The starting design was a nanobody modelled against a bacterial stress responsive alpha-beta barrel domain-containing protein.

Target sequence: MIKHIVWWTLKEEAEGATAAENAEKMIRMLRELDGRIPSLMAIEASSAIAATTTEQVDVILQTVHASAEDLQAYAEHPEHVKCVGFIKAVVSGRKAIDYEV

Starting nanobody: EVQLVESGGGLVQAGGSLRLSCAASGRTFSLKRIGWFRQAPGKERTFVARIELSDGTTYYADSVKGRFTISRDNAKNTVYLQMNSLKPEDTAIYYCAAMDAALPISEAFYWGQGTQVTVSS

The predicted pose of the binder on its target:
């Protein structure tokens, strides 16, 4: 299985809202993908970043897929693509790692 | 703990049908979804079909839509995969998997042992 981890920093203001408001919208949109994308086995998203964190992070996402092929199918899925426009409009940075589990 | 046991695999001619069964036993009350995955020779394991246990919603890989049907029998804790119009490309080991909503995301999955499906031309 592949675990896909993404974290973002948000713009202070974007789309008529604050970073905190946009983080909540992102998390709601991401959580709503659960059960809607065939190759998405599991999803967790949070903005409750602990003070012990050494990187600047506003939102973290974790997903699980059966393989790299299924991860690609998730990335290309219409429901995921619907989220991308808003996410790109509100984020200032993105990092991702994928590892085998 | 949850145990998953697949059955119903075998050898079939192209255009034929098979029905796979996945029997779940143990602490099944916290399962969120059950699905089928397959691994063809030399390929990665990929999604085939899934059923959401809360509302019965089903999902299919594009390669099997219209040919495969996932269903469940709650009385038997069993999920079925009806496979029709089989093609040689459907040849794979078919695995049943279940997600336990009570476990952390990285530990939430149970897998069966797999059942071989071979489709001859």
């Amino acid at each position: 299985m592949i675990k896909h981890i993404v974290w973002w920093t948000l713009k202070e203001e974007a789309e008529g809202a604050t970073a905190a408001e946009n983080a909540e919208k992102m998390i709601r949109m991401l959580r709503e993908l659960d059960g809607r994308i065939p190759s998405l086995m599991a999803i967790e998203a949070s903005s409750a970043i602990a003070a012990t964190t050494t990187e600047q992070v506003d939102v973290i996402l974790q997903t699980v897929h059966a393989s790299a092929e299924d991860l690609q199918a998730y990335a290309e899925h219409p429901e995921h693509v619907k989220c991308v426009g808003f996410i790109k409009a509100v984020v200032s940075g993105r990092k991702a790692i994928d590892y085998e589990v | 703990e949850v145990q998953l046991v697949e059955s119903g695999g075998g050898l079939v001619q192209a255009g034929g049908s098979l029905r796979l069964s996945c029997a779940a036993s143990g602490r099944t009350f916290s399962l969120k979804r059950i699905g089928w995955f397959r691994q063809a020779p030399g390929k990665e394991r990929t999604f085939v079909a899934r059923i959401e246990l809360s509302d019965g919603t089903t999902y299919y890989a594009d390669s099997v839509k219209g040919r495969f049907t996932i269903s469940r029998d709650n009385a038997k804790n069993t999920v079925y995969l009806q496979m029709n119009s089989l093609k040689p490309e459907d040849t794979a080991i078919y695995y049943c998997a279940a997600m336990d909503a009570a476990l952390p995301i990285s530990e939430a999955f149970y897998w069966g042992q797999g059942t071989q499906v071979t489709v001859s031309s």

Every structure and every change in binding described here came from a computer prediction, not from measurement. Residues are numbered sequentially along each chain, without an antibody numbering scheme.

The nanobody engaged the target with both its loops and its framework. Its CDR3 residues M99, I105 and F109, with framework F37 and W111, covered a largely hydrophobic strand surface that included target M1, M41, A42 and V64. In CDR1, K32 and R33 formed salt bridges with target D34, while R50 and Y59 in CDR2 hydrogen-bonded to the backbone of the target loop from G35 to L40. Framework residues 44 to 47 lay along target S67 to D70.

Each variant was built on the best design so far, called the parent, and compared with it. All mutations were in the nanobody.

The first variant combined R33->F, M99->K and S106->D, and its predicted binding was stronger. In CDR3, S106 had only grazed target K3, whereas aspartate formed a salt bridge with it. F33 rested against target M41, giving up the arginine's salt bridge to D34 and hydrogen bond to the M41 backbone. K99 touched target A42 as methionine had, and binder R50 lost its bond to the target L40 backbone. The new charge pair plausibly helped, but its effect was not isolated. All three mutations were carried forward.

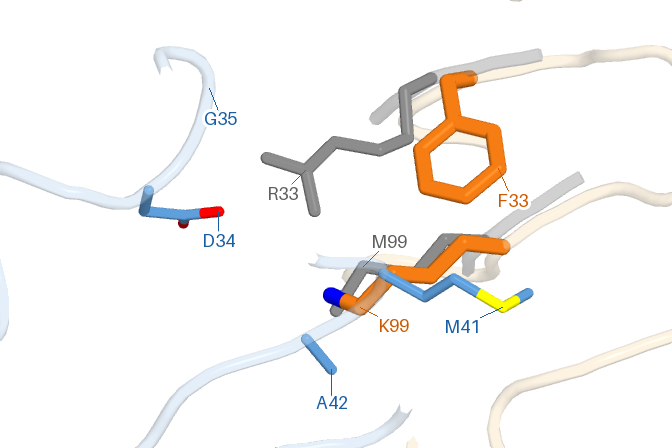
R33->F and M99->K near target D34, M41 and A42, with old side chains in gray, new ones in orange and target residues in blue. Dashes in these pictures mark polar contacts in a single prediction; the text goes by what most predictions agree on, which may be fewer bonds.

The calculation disfavored I34->V, K99->L and A108->G together. The variant could not be placed reliably on the target. Binder I34 and A108 had made no consistent contact, while K99 had leaned on target A42. Either the lost charge or a change in how the loops were supported could have been responsible.

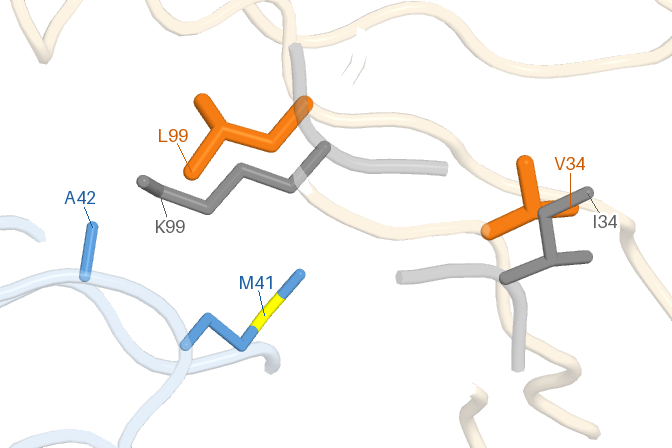
K99->L and I34->V, shown with target M41 and A42.

With F33->L and Y59->W, predicted binding was much weaker, and no dependable binding mode emerged. In the parent, F33 covered target M41, and Y59 lay against target G35 and P38 while hydrogen-bonding to the G35 backbone. Tryptophan is bulkier and lacks tyrosine's hydroxyl, so it may have fitted that loop poorly despite being aromatic.

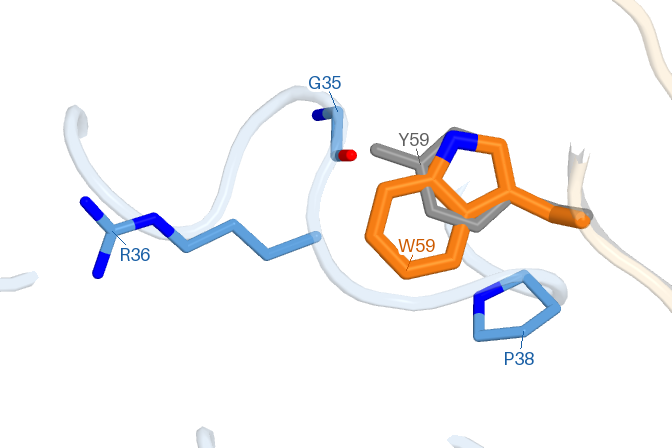
Y59->W overlaid on the parent's pose, beside target G35, R36 and P38.

A variant carrying K32->W, F33->M and R50->Y was strongly disfavored, and its position on the target was uncertain. It removed the lysine that paired with target D34, the ring against target M41 and the arginine that bonded to the target P38 backbone. Large aromatics offer surface to bury, but here they probably could not replace specific polar contacts.

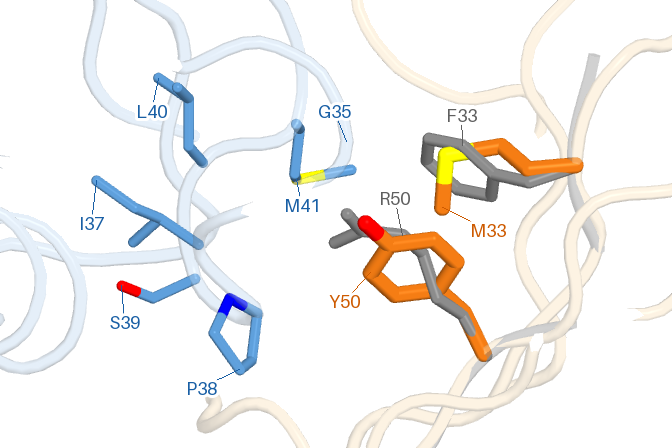
R50->Y and F33->M overlaid on the parent's pose, near target G35, P38, L40 and M41.

Pairing I105->R with F109->L made predicted binding far weaker and left no trustworthy model of the complex. I105 had nestled among target A42, E44, Q62 and V64, and F109 had covered M1, M41, A42 and V64. Although target E44 offered an opposite charge, a long, charged arginine may have been costly to fit into this packed patch.

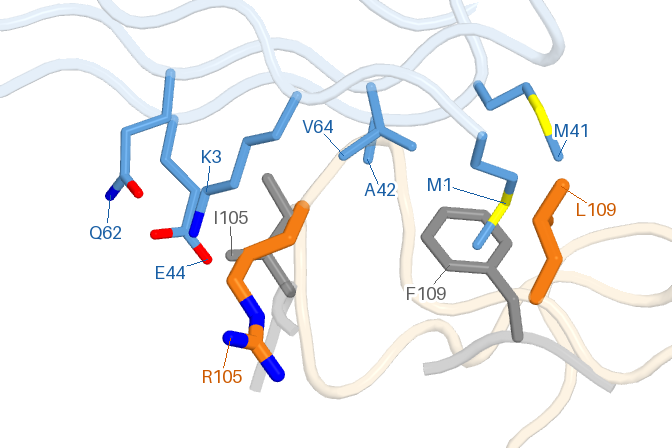
I105->R and F109->L overlaid on the parent's pose, with target M1, M41, A42, E44 and V64.

The single mutation K32->R weakened predicted binding. This CDR1 position formed a salt bridge with target D34 both before and after, so the contacts do not explain the loss. Even a swap that keeps the charge can carry a cost.

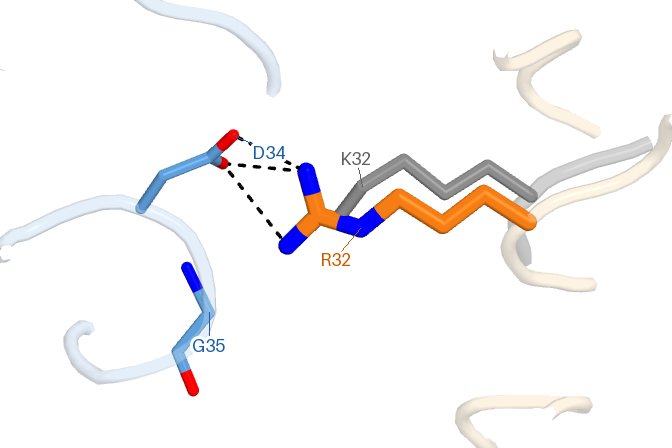
K32->R beside target D34 and G35.

R50->Y, Y59->A and I105->T were heavily disfavored as a set, with no convincing placement. Both CDR2 side chains that had bonded to the target loop backbone, at P38 and G35, were replaced at once. Threonine also put a smaller, more polar group where isoleucine had met target A42 and V64, so two parts of the interface may have suffered together.

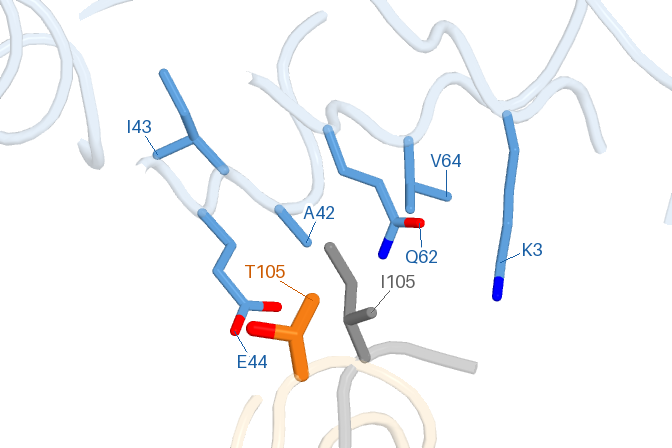
I105->T among target A42, E44, Q62 and V64.

A102->K left predicted binding about the same. Neither residue at this CDR3 position made lasting contact with the target, which probably explains why a new charge was tolerated. Binder R50 regained its hydrogen bond to the target L40 backbone without evident benefit, and the mutation was not kept.

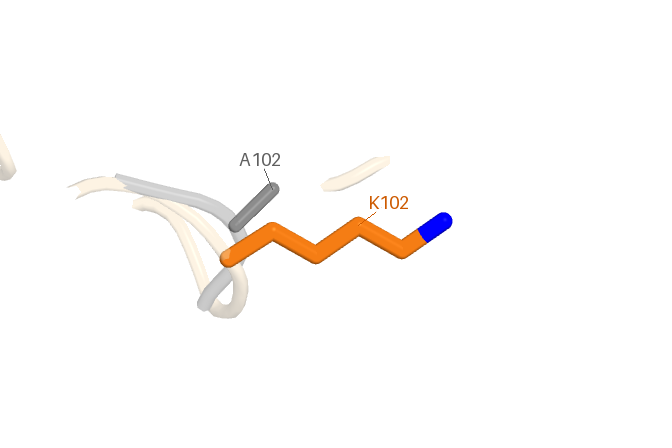
A102->K, with no target residue close enough to be drawn.

Predicted binding fell sharply with R50->F, I105->A and F109->L, and the arrangement of the two proteins became doubtful. A phenylalanine side chain cannot donate the hydrogen bond that R50 gave the target P38 backbone. Alanine retains little of the bulk that I105 set against target A42 and V64. Either loss could have mattered, and the leucine's share could not be separated.

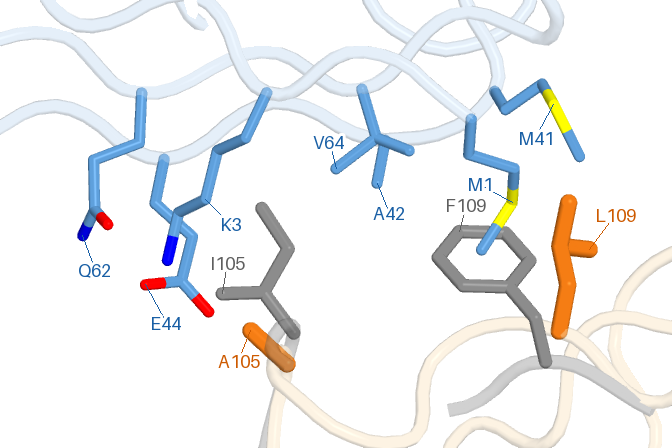
I105->A and F109->L overlaid on the parent's pose, with target M1, M41, A42, Q62 and V64.

R50->S with I105->M was also strongly disfavored by the calculation, yielding no reliable complex. Serine was probably too short to reach the target P38 backbone. Methionine kept position 105 hydrophobic, but its flexible, unbranched chain may not have matched isoleucine's fit on the target strands.

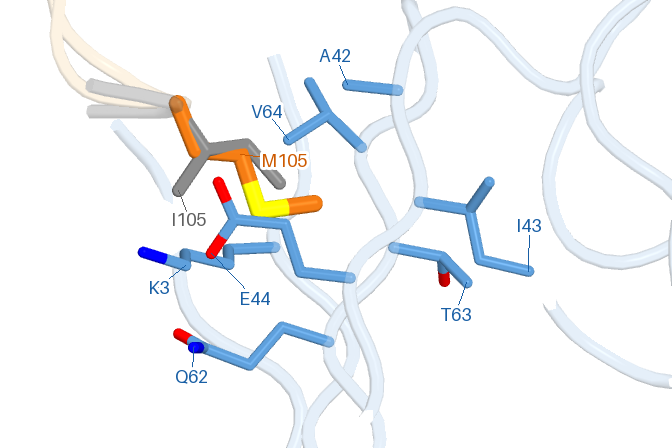
I105->M near target A42, E44, Q62, T63 and V64.

The combination of F29->S and K99->R strengthened predicted binding. Lysine had simply touched target A42. Arginine kept that contact and added a salt bridge to target D34 and a hydrogen bond to the M41 backbone, so CDR3 now supplied the interactions that R33 had made in the starting design. Binder R50 also recovered its bond to target L40. Position 29 in CDR1 had no steady contact either way, making arginine the likelier contributor, though it was not tested alone. This variant became the parent.

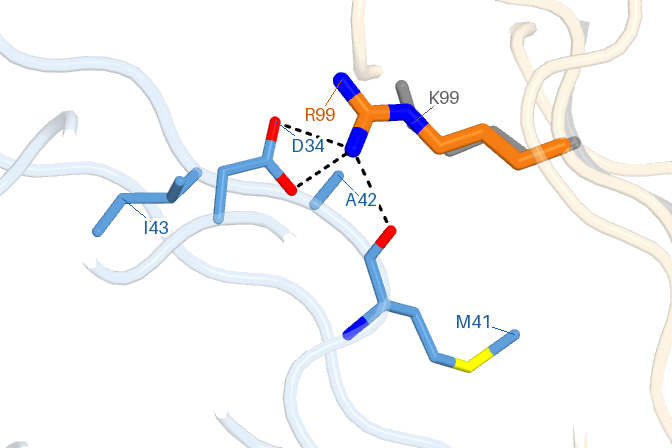
K99->R with target D34, M41, A42 and I43.

Against this new parent, R50->F, E52->H and I105->N gave much weaker predicted binding and no well-defined pose. Binder E52 had only brushed target G35, but R50 had bonded to the backbone of target P38 and L40, and I105 had sat closely against the strands. Losing a hydrogen-bond donor at one site and adding a polar amide at the other plausibly mismatched both.

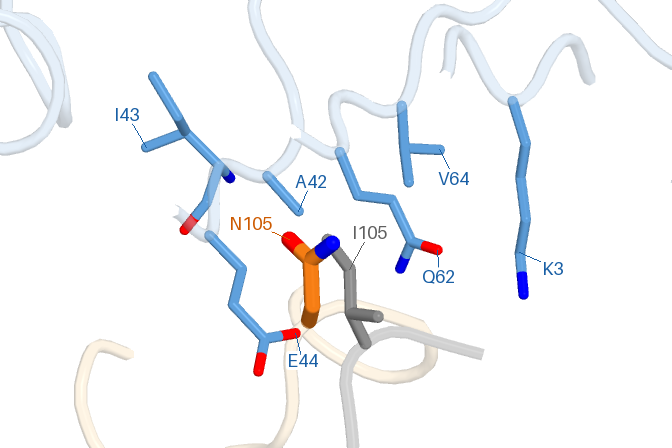
I105->N among target A42, I43, E44, Q62 and V64.

K32->T with D106->E made no appreciable difference to predicted binding. Glutamate preserved the salt bridge to target K3, suggesting that either acidic side chain could serve. K32 had been only marginally in touch with target D34, now paired with R99, so threonine's lack of contact apparently cost little. Binder I105 also lost contact with target I43. The parent was retained.

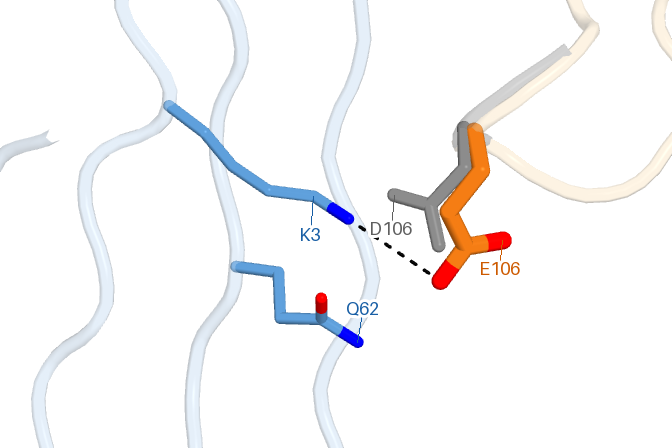
D106->E beside target K3 and Q62.

On its own, I105->L was disfavored. Leucine still touched target E44 and Q62 and reached K3, but it no longer met A42, I43 or V64. Because the two side chains are isomers, this points to shape: isoleucine's branch near the backbone seemed better placed for the hydrophobic part of the site.

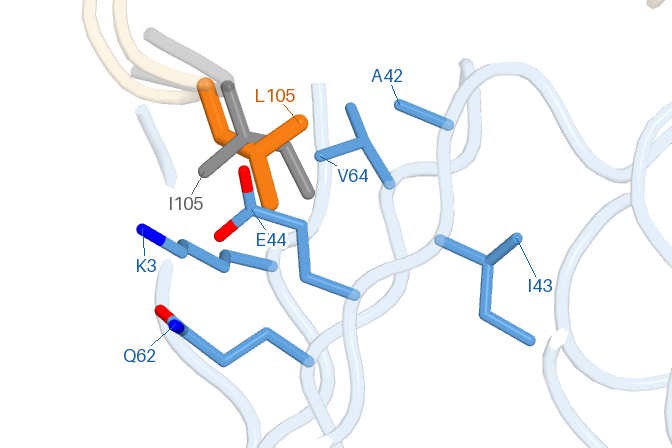
I105->L with target K3, A42, I43, E44, Q62 and V64.

Introducing R99->F and F109->W weakened predicted binding greatly, and the nanobody could not be positioned with confidence. Phenylalanine could reproduce neither arginine's salt bridge to target D34 nor its bond to the M41 backbone. Tryptophan may also have crowded the surface around target M1 and M41.

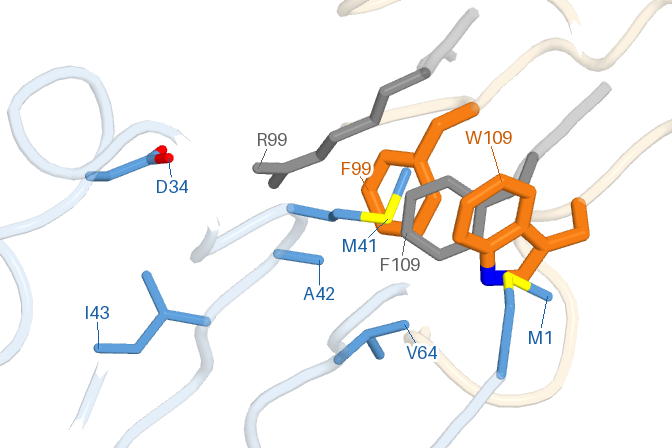
F109->W and R99->F near target M1, D34, M41, A42 and V64.

The calculation strongly disfavored F33->R, R99->Y and D106->S, and offered no dependable pose. Positions 33 and 106 returned to their starting residues, removing the ring against target M41 and the charge facing target K3. Tyrosine removed R99's pairing with target D34. Although R33 had once bridged to that aspartate, restoring it was not enough in this combination.

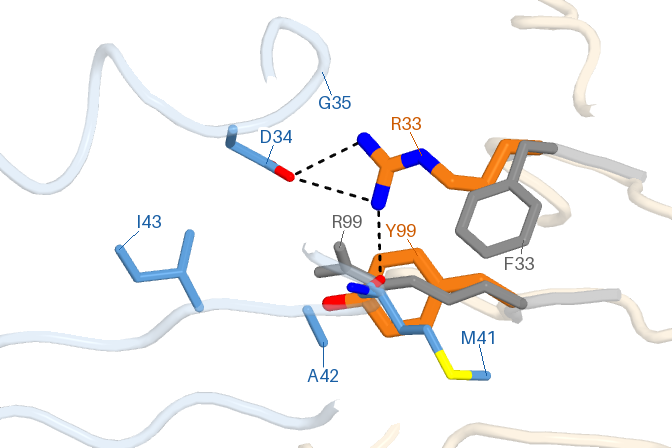
R99->Y and F33->R near target D34, G35, M41 and A42.

With F109->I alone, predicted binding was much stronger. The smaller, branched side chain stayed against target M1 and M41 but gave up A42 and V64, which binder I105 still covered. I105 additionally reached target T63, while binder E44 came near the like-charged target E69, normally a drawback. Removing the ring may have let CDR3 settle more comfortably, though the contacts alone do not account for so large a gain. The mutation was carried forward.

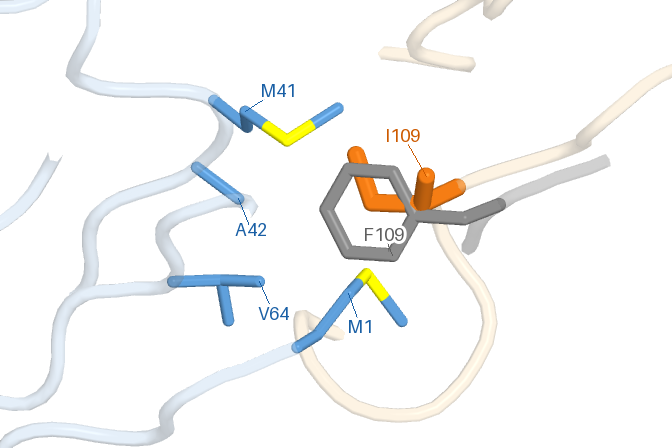
F109->I with target M1, M41, A42 and V64.

R99->D made predicted binding far weaker, leaving no credible placement. Arginine had paired with target D34, bonded to the M41 backbone and touched A42. Aspartate is shorter, cannot donate that hydrogen bond and would be expected to repel D34. As a lone mutation, it showed directly how sensitive the prediction was to this position.

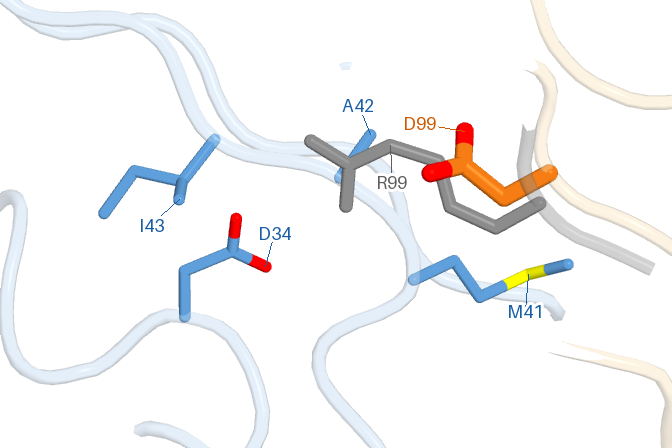
R99->D with target D34, M41, A42 and I43.

The best design overall was therefore the variant that introduced F109->I. It differed from the start by F29->S, R33->F, M99->R, S106->D and F109->I, with a confidently modelled interface and much stronger predicted binding.

Final nanobody: EVQLVESGGGLVQAGGSLRLSCAASGRTSSLKFIGWFRQAPGKERTFVARIELSDGTTYYADSVKGRFTISRDNAKNTVYLQMNSLKPEDTAIYYCAARDAALPIDEAIYWGQGTQVTVSS

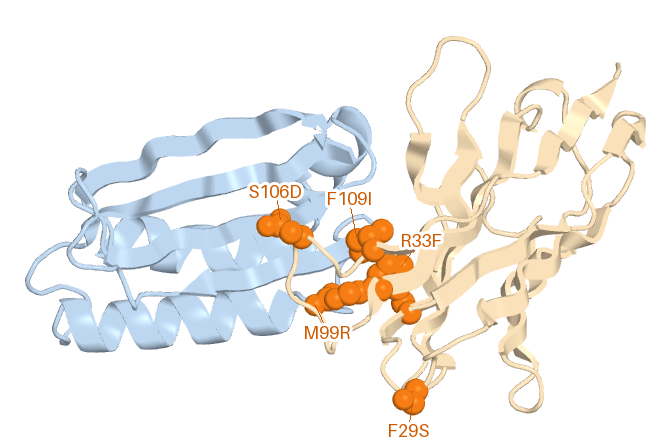
The whole final complex, with the target in pale blue, the nanobody in pale orange and side chains that differ from the start as orange spheres.

Against this target, the predictions favored a CDR3 that combined closely fitting hydrophobic residues with complementary charges. Isoleucine was preferred at binder position 105, over target A42 and V64, and at 109, over target M1 and M41. Beside them, the favored designs had arginine at 99 for target D34 and the M41 backbone, and an acidic residue at 106 for target K3. The best design also held the target loop through R50 and Y59, covered target M41 with F33, F37 and W111, and kept the framework contacts along target S67 to D70. Support for these was less direct, since positions 33, 50 and 59 changed only alongside others and the contacting framework residues were never mutated.

The calculations disfavored a negative charge at binder position 99, and even the conservative swaps to leucine at 105 and arginine at 32. Every variant that replaced R50, Y59, R99 or I105 had weaker predicted binding, making those the first residues to preserve.